The target was the hemerythrin HHE cation binding domain protein from Sphingomonadales.

Target sequence: MMDMTALRGQHEQISLTARQLAQATSDTGTPQSVAALRWSLARQLIAHLALEDRILYPAMQRAPDAAARQTAAQLQGETGALADRFTRYMADWSDDRIAREWSAFCAETRLILAALAERVDRENRTLYPLADQQRRPTPPVARAS

Starting antibody Fv, with VH and VL each numbered sequentially: VH: QVQLQESGPGLVKPSETLSLTCTVSGFSTRFQILHWVRQAPGKGLEWLGVILGKIAVYYNTPFTSRLTISVDTSKNQFSLKLSSVTAADTAVYYCARDYVDSFDHWGQGTLVTVSS VL: EIVLTQSPDFQSVTPKEKVTITCRASQSIGSSLHWYQQKPDQSPKLLIKHASTLESGIPSRFSGSGSGTDFTLTINSLEAEDAATYYCQQSHLPPFTFGQGTKLEIK

Computed backbone of the complex, before any changes:
Amino acid sequence: MMDMTALRGQHEQISLTARQLAQATSDTGTPQSVAALRWSLARQLIAHLALEDRILYPAMQRAPDAAARQTAAQLQGETGALADRFTRYMADWSDDRIAREWSAFCAETRLILAALAERVDRENRTLYPLADQQRRPTPPVARAS
Amino acid sequence: QVQLQESGPGLVKPSETLSLTCTVSGFSTRFQILHWVRQAPGKGLEWLGVILGKIAVYYNTPFTSRLTISVDTSKNQFSLKLSSVTAADTAVYYCARDYVDSFDHWGQGTLVTVSS
Amino acid sequence: EIVLTQSPDFQSVTPKEKVTITCRASQSIGSSLHWYQQKPDQSPKLLIKHASTLESGIPSRFSGSGSGTDFTLTINSLEAEDAATYYCQQSHLPPFTFGQGTKLEIK
Repeated sequence: MMDMTALRGQHEQISLTARQLAQATSDTGTPQSVAALRWSLARQLIAHLALEDRILYPAMQRAPDAAARQTAAQLQGETGALADRFTRYMADWSDDRIAREWSAFCAETRLILAALAERVDRENRTLYPLADQQRRPTPPVARAS
Repeated sequence: QVQLQESGPGLVKPSETLSLTCTVSGFSTRFQILHWVRQAPGKGLEWLGVILGKIAVYYNTPFTSRLTISVDTSKNQFSLKLSSVTAADTAVYYCARDYVDSFDHWGQGTLVTVSS
Repeated sequence: EIVLTQSPDFQSVTPKEKVTITCRASQSIGSSLHWYQQKPDQSPKLLIKHASTLESGIPSRFSGSGSGTDFTLTINSLEAEDAATYYCQQSHLPPFTFGQGTKLEIK
């Protein structure tokens, strides 16, 4: 029933946007316009978290493997803290403040991007393989986009 | 399936606060991206703002001092408050869901008239 | 702010003809442009997303093209039910903006 292709695709898009933002903030002495990248990353992240909440975590809650249920519950609980940290980062850094405090912005951006990358990596290496093992077989049918 | 419904008073007096609710069904409001858009009678669409779950809120520039957009995840409701209204704020108000960068579902809209 | 300018503002058209509506952005927005249809007293309805992707359930006579600053909505073989106002909208950067609209009427 659950198809992990969409969730993995979102990870790839988030990672691409995160790398672009990391590149744009790599020179602490050269301010750049990052508003479009920050908007894209925020939108991609919240859409991804929404899809996990709607599809992944309910399915994992019903998984027959108790270790899979426990791992999913732990990661679902940690999602709130990541979202809150990202919320604070976005709220703290208005366009005006970024322009005034570019070097500090770059430093905080590096930290939040590292936290995001680690969460994506943990999902790819632990949670998503567990979800693959728990999913029910899907009949072979053509899928409407 | 996904549905959005705007609600609130249809008539608001000048200088008061316009308060609207968008009630959603078919999806959770925890990590949803929802926009507010309005349309004055006979005019085009005007984007008011967006809320990205609990992460961020962006407002259109003319409204930054008067507009508050919020979410109550326990009620699956989004709210819009627009203070100090005038006749220029008379419009149909829509909420719309953002899915992959476009507004794929819209409420049916609610007309708010600002009149003495 | 990114300004979107549509052309024409209004067009009266004969059924089965091809209709073209343009949208020009004041700066590059990549493919972050979307088209909506709004009939009188109705909510807008998404037609085309990301410049050229047809939304599910929308007839194939609708198509979109363009990138950067110049975008086009095309209706091949117009039908009577296509009488509506059409809006472009950019999602590249907040504040998001709509074009001023293009009203199509049937002769």

All structures and binding outcomes here were predicted computationally, and none was measured in an experiment.

## Design 1

The VH I55T/D101W variant's predicted affinity for the target increased greatly, making it the running best. In CDR-H2, I55 had packed against target I46 and F86, whereas the smaller threonine only grazed T87 and A91. In CDR-H3, D101 gave up a salt bridge to target R43, and the broad tryptophan ring lay against S40, R43 and Q44.

The pose also shifted: VH L52 left target W39 and gained T87 and M90, VH A56 reached A91, and VH F31 lost I46. With so much rearranged, neither mutation could be credited alone.

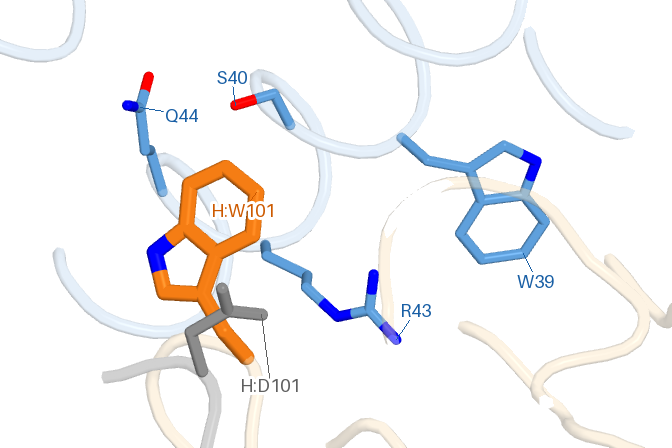
VH D101W beside target W39, S40, R43 and Q44, with the old side chain gray, the new one orange and target residues blue. In every panel, a dashed line is a polar contact in that particular model; only those that persist from model to model count as bonds in the text.

## Design 2

In the VH F31W/Q32L variant, the modelled interaction was preserved, and the running best stood. In CDR-H1, W31 covered the same target residues as phenylalanine (L49, A50, D53, T79 and A83) and added a hydrogen bond to D53. VH position 32 remained peripheral. The patch apparently accepted either aromatic ring.

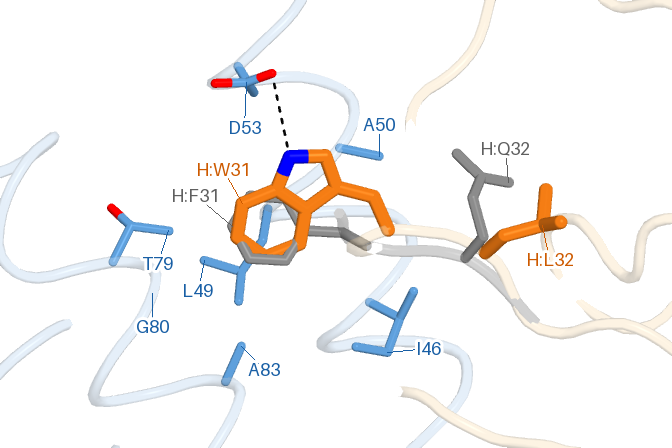
VH F31W/Q32L with target I46, L49, A50, D53, T79 and A83.

## Design 3

Here VH G53L/D98E raised predicted binding, and both mutations were carried forward. Lacking a side chain, G53 in CDR-H2 had scarcely reached target T87, while leucine packed against I46, A83 and T87. VH E98 kept the aspartate's salt bridge to target R43.

Nearby, VH T55 gained a hydrogen bond to target T87, VH A56 packed against that residue, and VH L52 returned from T87 and M90 to W39. Filling empty space with leucine was a plausible source of the gain, although it was not tested alone.

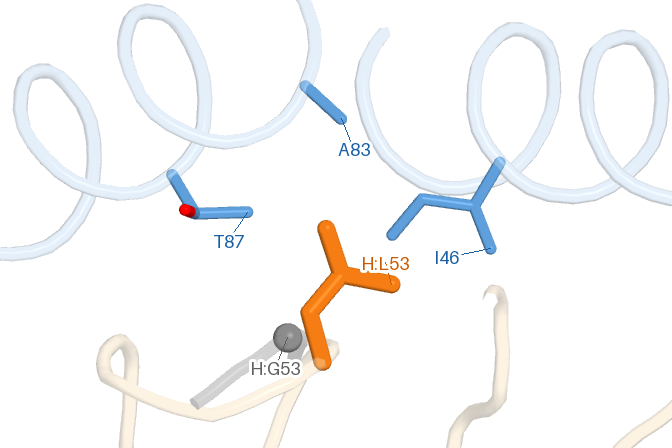
VH G53L with target I46, A83 and T87.

## Design 4

The variant with VH K54V and VL L93S was dropped, as it was predicted to bind far worse. Valine could not replace the salt bridge from VH K54 to target D84. In CDR-L3, serine only brushed target A35 and A36, whose methyl groups had offered leucine a nonpolar surface. Either loss could have been responsible.

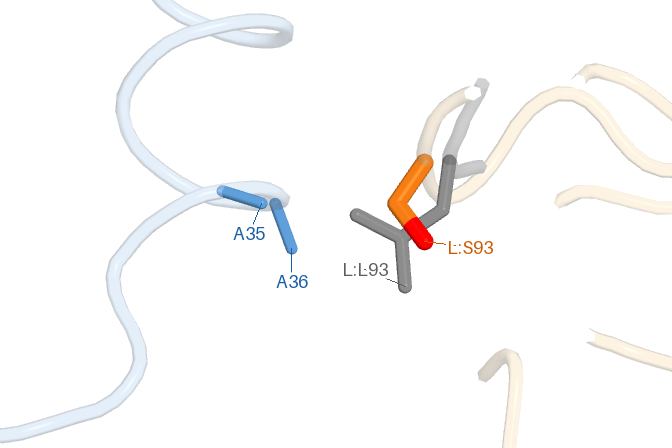
VL L93S with target A35 and A36.

## Design 5

For the binder carrying VH T55R/Y58R, predicted association was on par with the running best, which was retained. VH R55 kept the hydrogen bond to target T87 and added packing and a salt bridge to D84, but it also approached the positive charge of R88. VH R58 lay against target W39 as tyrosine had, and VH A56 lost T87. Gains and penalties may have cancelled.

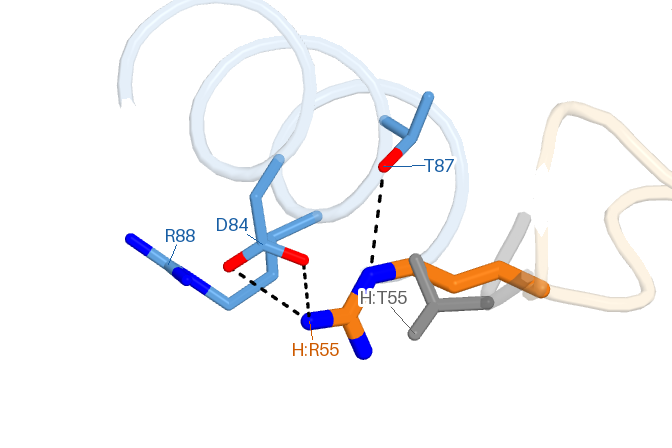
VH T55R with target D84, T87 and R88.

## Design 6

Introduced into the running best, VH F31I/I33H produced a large loss in predicted binding and was discarded. F31 had covered the target patch around L49 and A50, and I33 had rested against R43 and I46. The variant could not be placed reliably on the target, so no new contacts were available to explain the loss.

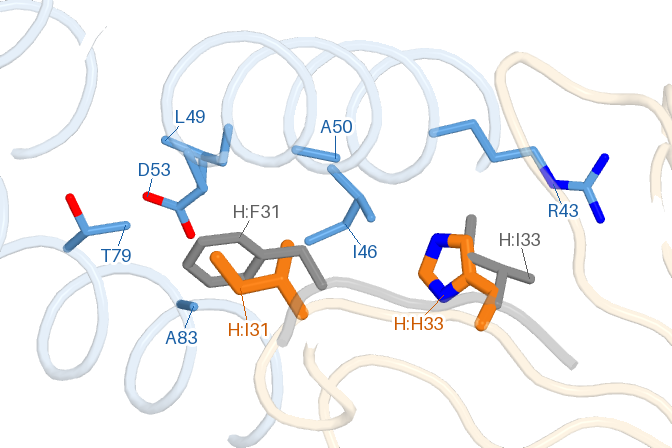
VH F31I/I33H with target R43, I46, L49, A50, D53, T79 and A83.

## Design 7

The VH R30N/I33M variant's computed affinity decreased, and it was set aside. R30 in CDR-H1 had formed a salt bridge with target D53 and a hydrogen bond to the Q76 backbone, while the shorter, neutral asparagine held no stable contact. VH M33 kept target R43 and I46 and added W39, but CDR-H2 lost contacts with A83 and T87. The extra packing seemingly could not repay these losses.

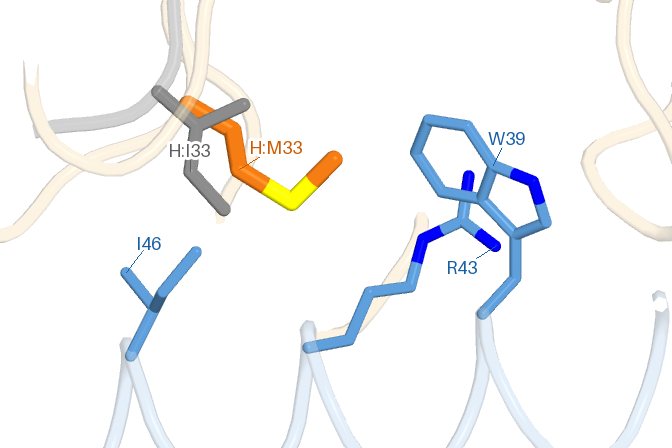
VH I33M with target W39, R43 and I46.

## Design 8

In the VH F31T/L52F variant, the predicted interaction was greatly weakened, so neither mutation was kept. VH T31 retained only target L49 and A50, losing D53, T79 and A83. VH F52 still met target W39 and I46, but its neighbours V50, L53 and T55 each lost a contact. Too little side chain at VH 31, too much at VH 52, or both may have hurt.

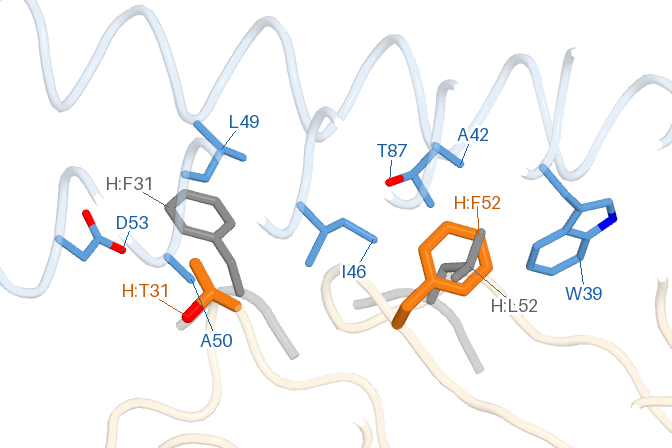
VH F31T/L52F with target W39, I46, L49, A50 and D53.

## Design 9

Here VH W101P with VL P94L kept predicted binding steady, leaving the running best unchanged. Proline gave up the tryptophan's packing against target S40 and R43, while VL L94 stayed on W39. Contacts elsewhere were traded: VH V100 reached target R43, for example, as VL S91 lost its hydrogen bond there. The tryptophan thus appeared dispensable.

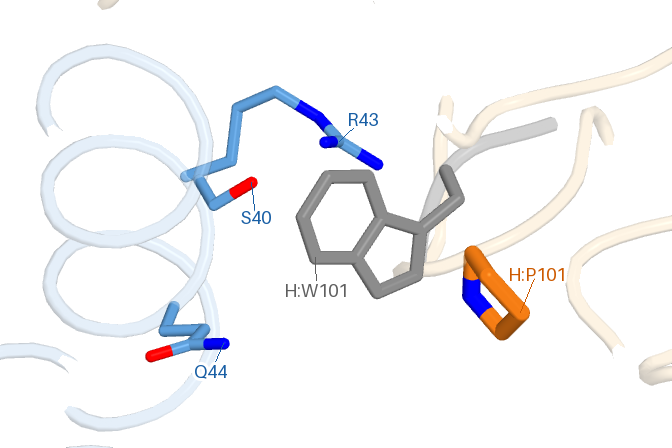
VH W101P with target S40, R43 and Q44.

## Design 10

The variant with VH W101D and VL S91D brought no predicted gain or loss and was not adopted. Both aspartates formed salt bridges with target R43, and VL D91 kept the serine's backbone hydrogen bond to it. The tryptophan's packing disappeared, as did that of VL F96 against target W39, perhaps offsetting the new charge pairs.

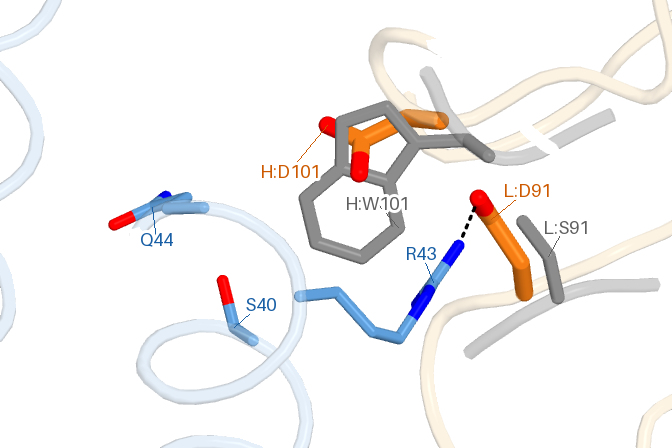
VH W101D and VL S91D with target S40, R43 and Q44.

## Design 11

For the binder carrying VH R30L/L52I, modelled association was strongly disfavored relative to the running best, which stayed in place. VH L30 lost the arginine's links to target D53 and Q76. VH I52 kept W39 and I46, but VH T55 and A56 both came away from target T87. The missing charge probably mattered, though isoleucine's branching near the backbone might also have disturbed CDR-H2.

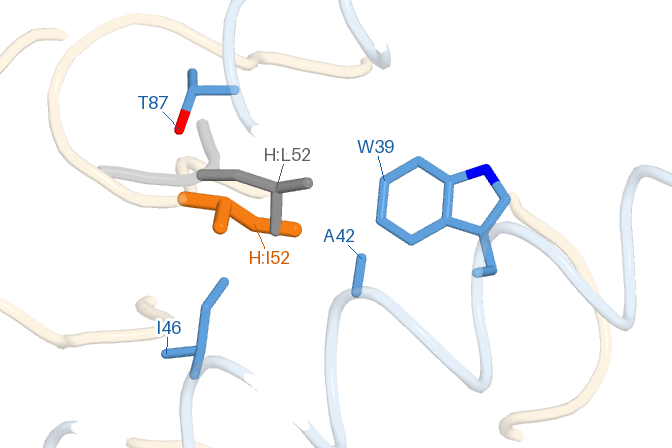
VH L52I with target W39, A42, I46 and T87.

## Design 12

Introduced into the running best, VH R30F/K54R produced a loss in expected binding and was rejected. VH F30 touched target G80 in place of the polar contacts with D53 and Q76. Arginine at VH 54 preserved the salt bridge to target D84, although VH T55 and A56 again lost T87. This suggested that an aromatic ring was a poor substitute for the charge at VH 30.

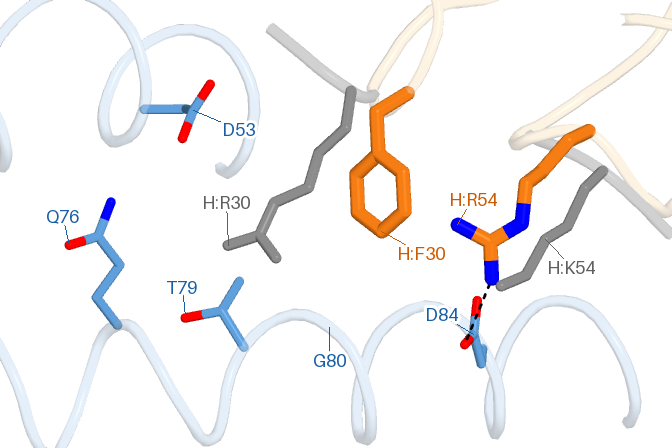
VH R30F/K54R with target D53, Q76, T79, G80 and D84.

## Design 13

The VH Y99H/W101R variant's predicted affinity was maintained, and the running best stood. VH Y99 had only skimmed target R54, so little changed when histidine made no lasting contact. VH R101 hydrogen-bonded to target S40 but sat near the like charge of R43, and VL F96 lost W39. Again, VH 101 seemed tolerant of very different chemistry.

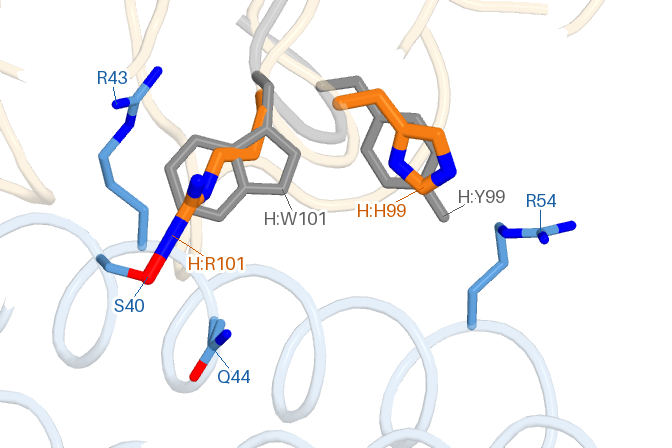
VH Y99H/W101R with target S40, R43, Q44 and R54.

## Design 14

In the VH T29I/K54G variant, the computed interaction was weakened, and the pair was dropped. VH I29 lost the threonine's packing against target A50, and glycine removed the salt bridge to D84. VH R30 also lost its bridge to target D53, while VH V50 and T55 lost contacts with W39 and T87, respectively. The mutations may therefore have unsettled their loops as well.

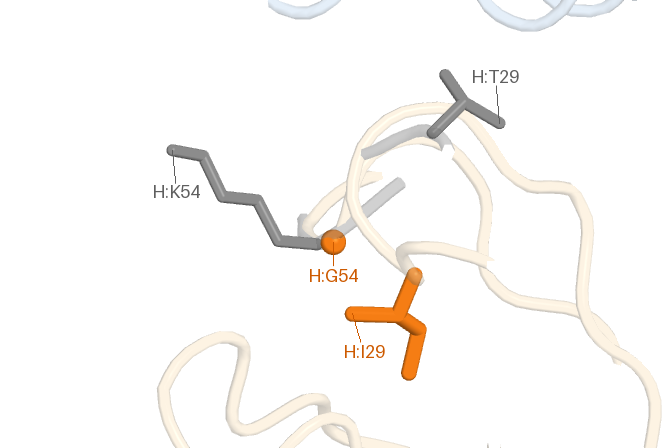
VH T29I/K54G, with the old binder laid onto the new pose and no target residue close enough to draw.

## Design 15

Here VH L53I/A56D sharply lowered predicted binding and was not kept. Isoleucine held target I46 but lost A83 and T87, despite matching leucine in size. VH D56 left target T87 and only grazed M90, and VH T55 lost its hydrogen bond. VH R97 also came near the like charge of target R54. Poorer shape fit and an unpaired acid were both plausible causes.

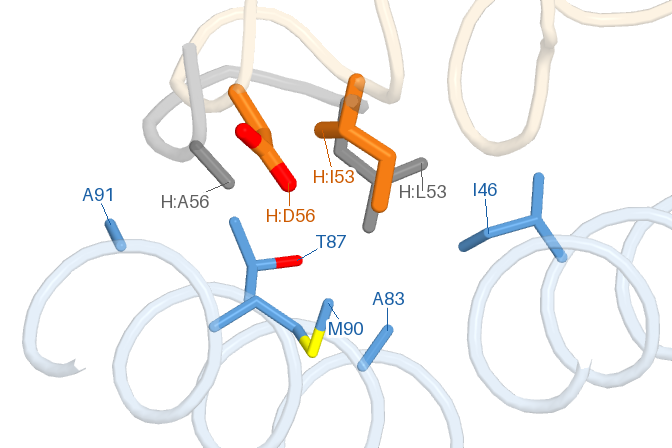
VH L53I/A56D with target I46, A83, T87, M90 and A91.

## Design 16

The VH Y58R/W101D variant was a keeper, predicted to bind better than the running best. VH R58 preserved the tyrosine's packing against target W39 and added a salt bridge to D95. VH D101 exchanged the tryptophan's packing for a salt bridge to target R43, while VL F96 lost W39.

Each mutation had appeared in a neutral pair, in designs 5 and 10. The D95 bridge, absent in design 5, may have made the difference, but neither mutation was isolated.

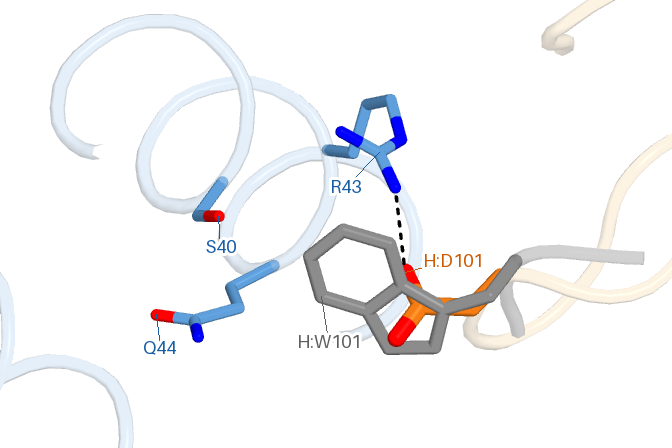
VH W101D with target S40, R43 and Q44.

## What the predictions favored

Design 16 was the overall best, with far stronger predicted binding than the start. It carried VH G53L/I55T/Y58R/D98E, with VH 101 back at its original aspartate.

Final sequence: VH: QVQLQESGPGLVKPSETLSLTCTVSGFSTRFQILHWVRQAPGKGLEWLGVILLKTAVRYNTPFTSRLTISVDTSKNQFSLKLSSVTAADTAVYYCAREYVDSFDHWGQGTLVTVSS VL: EIVLTQSPDFQSVTPKEKVTITCRASQSIGSSLHWYQQKPDQSPKLLIKHASTLESGIPSRFSGSGSGTDFTLTINSLEAEDAATYYCQQSHLPPFTFGQGTKLEIK

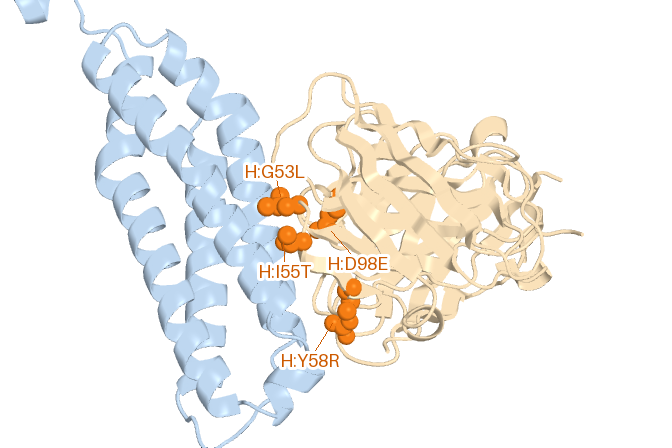
The whole final complex, with the target pale blue, the binder pale orange and side chains that differ from the start as orange spheres.

The predictions favored close nonpolar packing along the target's helices. This meant an aromatic ring at VH 31 over target L49, A50 and A83, and leucines at VH 52 and 53 across W39, I46 and T87. VH I33 lay against target R43 and I46, and VL L93 against A35 and A36. Small residues at VH 55 and 56, threonine and alanine, suited target T87.

Around that packing, the predictions favored complementary charges: VH R30 for target D53, VH R58 for D95, and acids at VH 98 and 101 for R43, although VH 101 accepted several alternatives. A basic residue at VH 54 also appeared useful, even though its bridge to target D84 was not among the final contacts.

Designs were predicted to fare worse when they replaced VH R30, removed the ring at VH 31 or the charge at VH 54, swapped either of those CDR-H2 leucines for another shape, or put an acid at VH 56. Because mutations always came in pairs, each single-position preference remained an inference.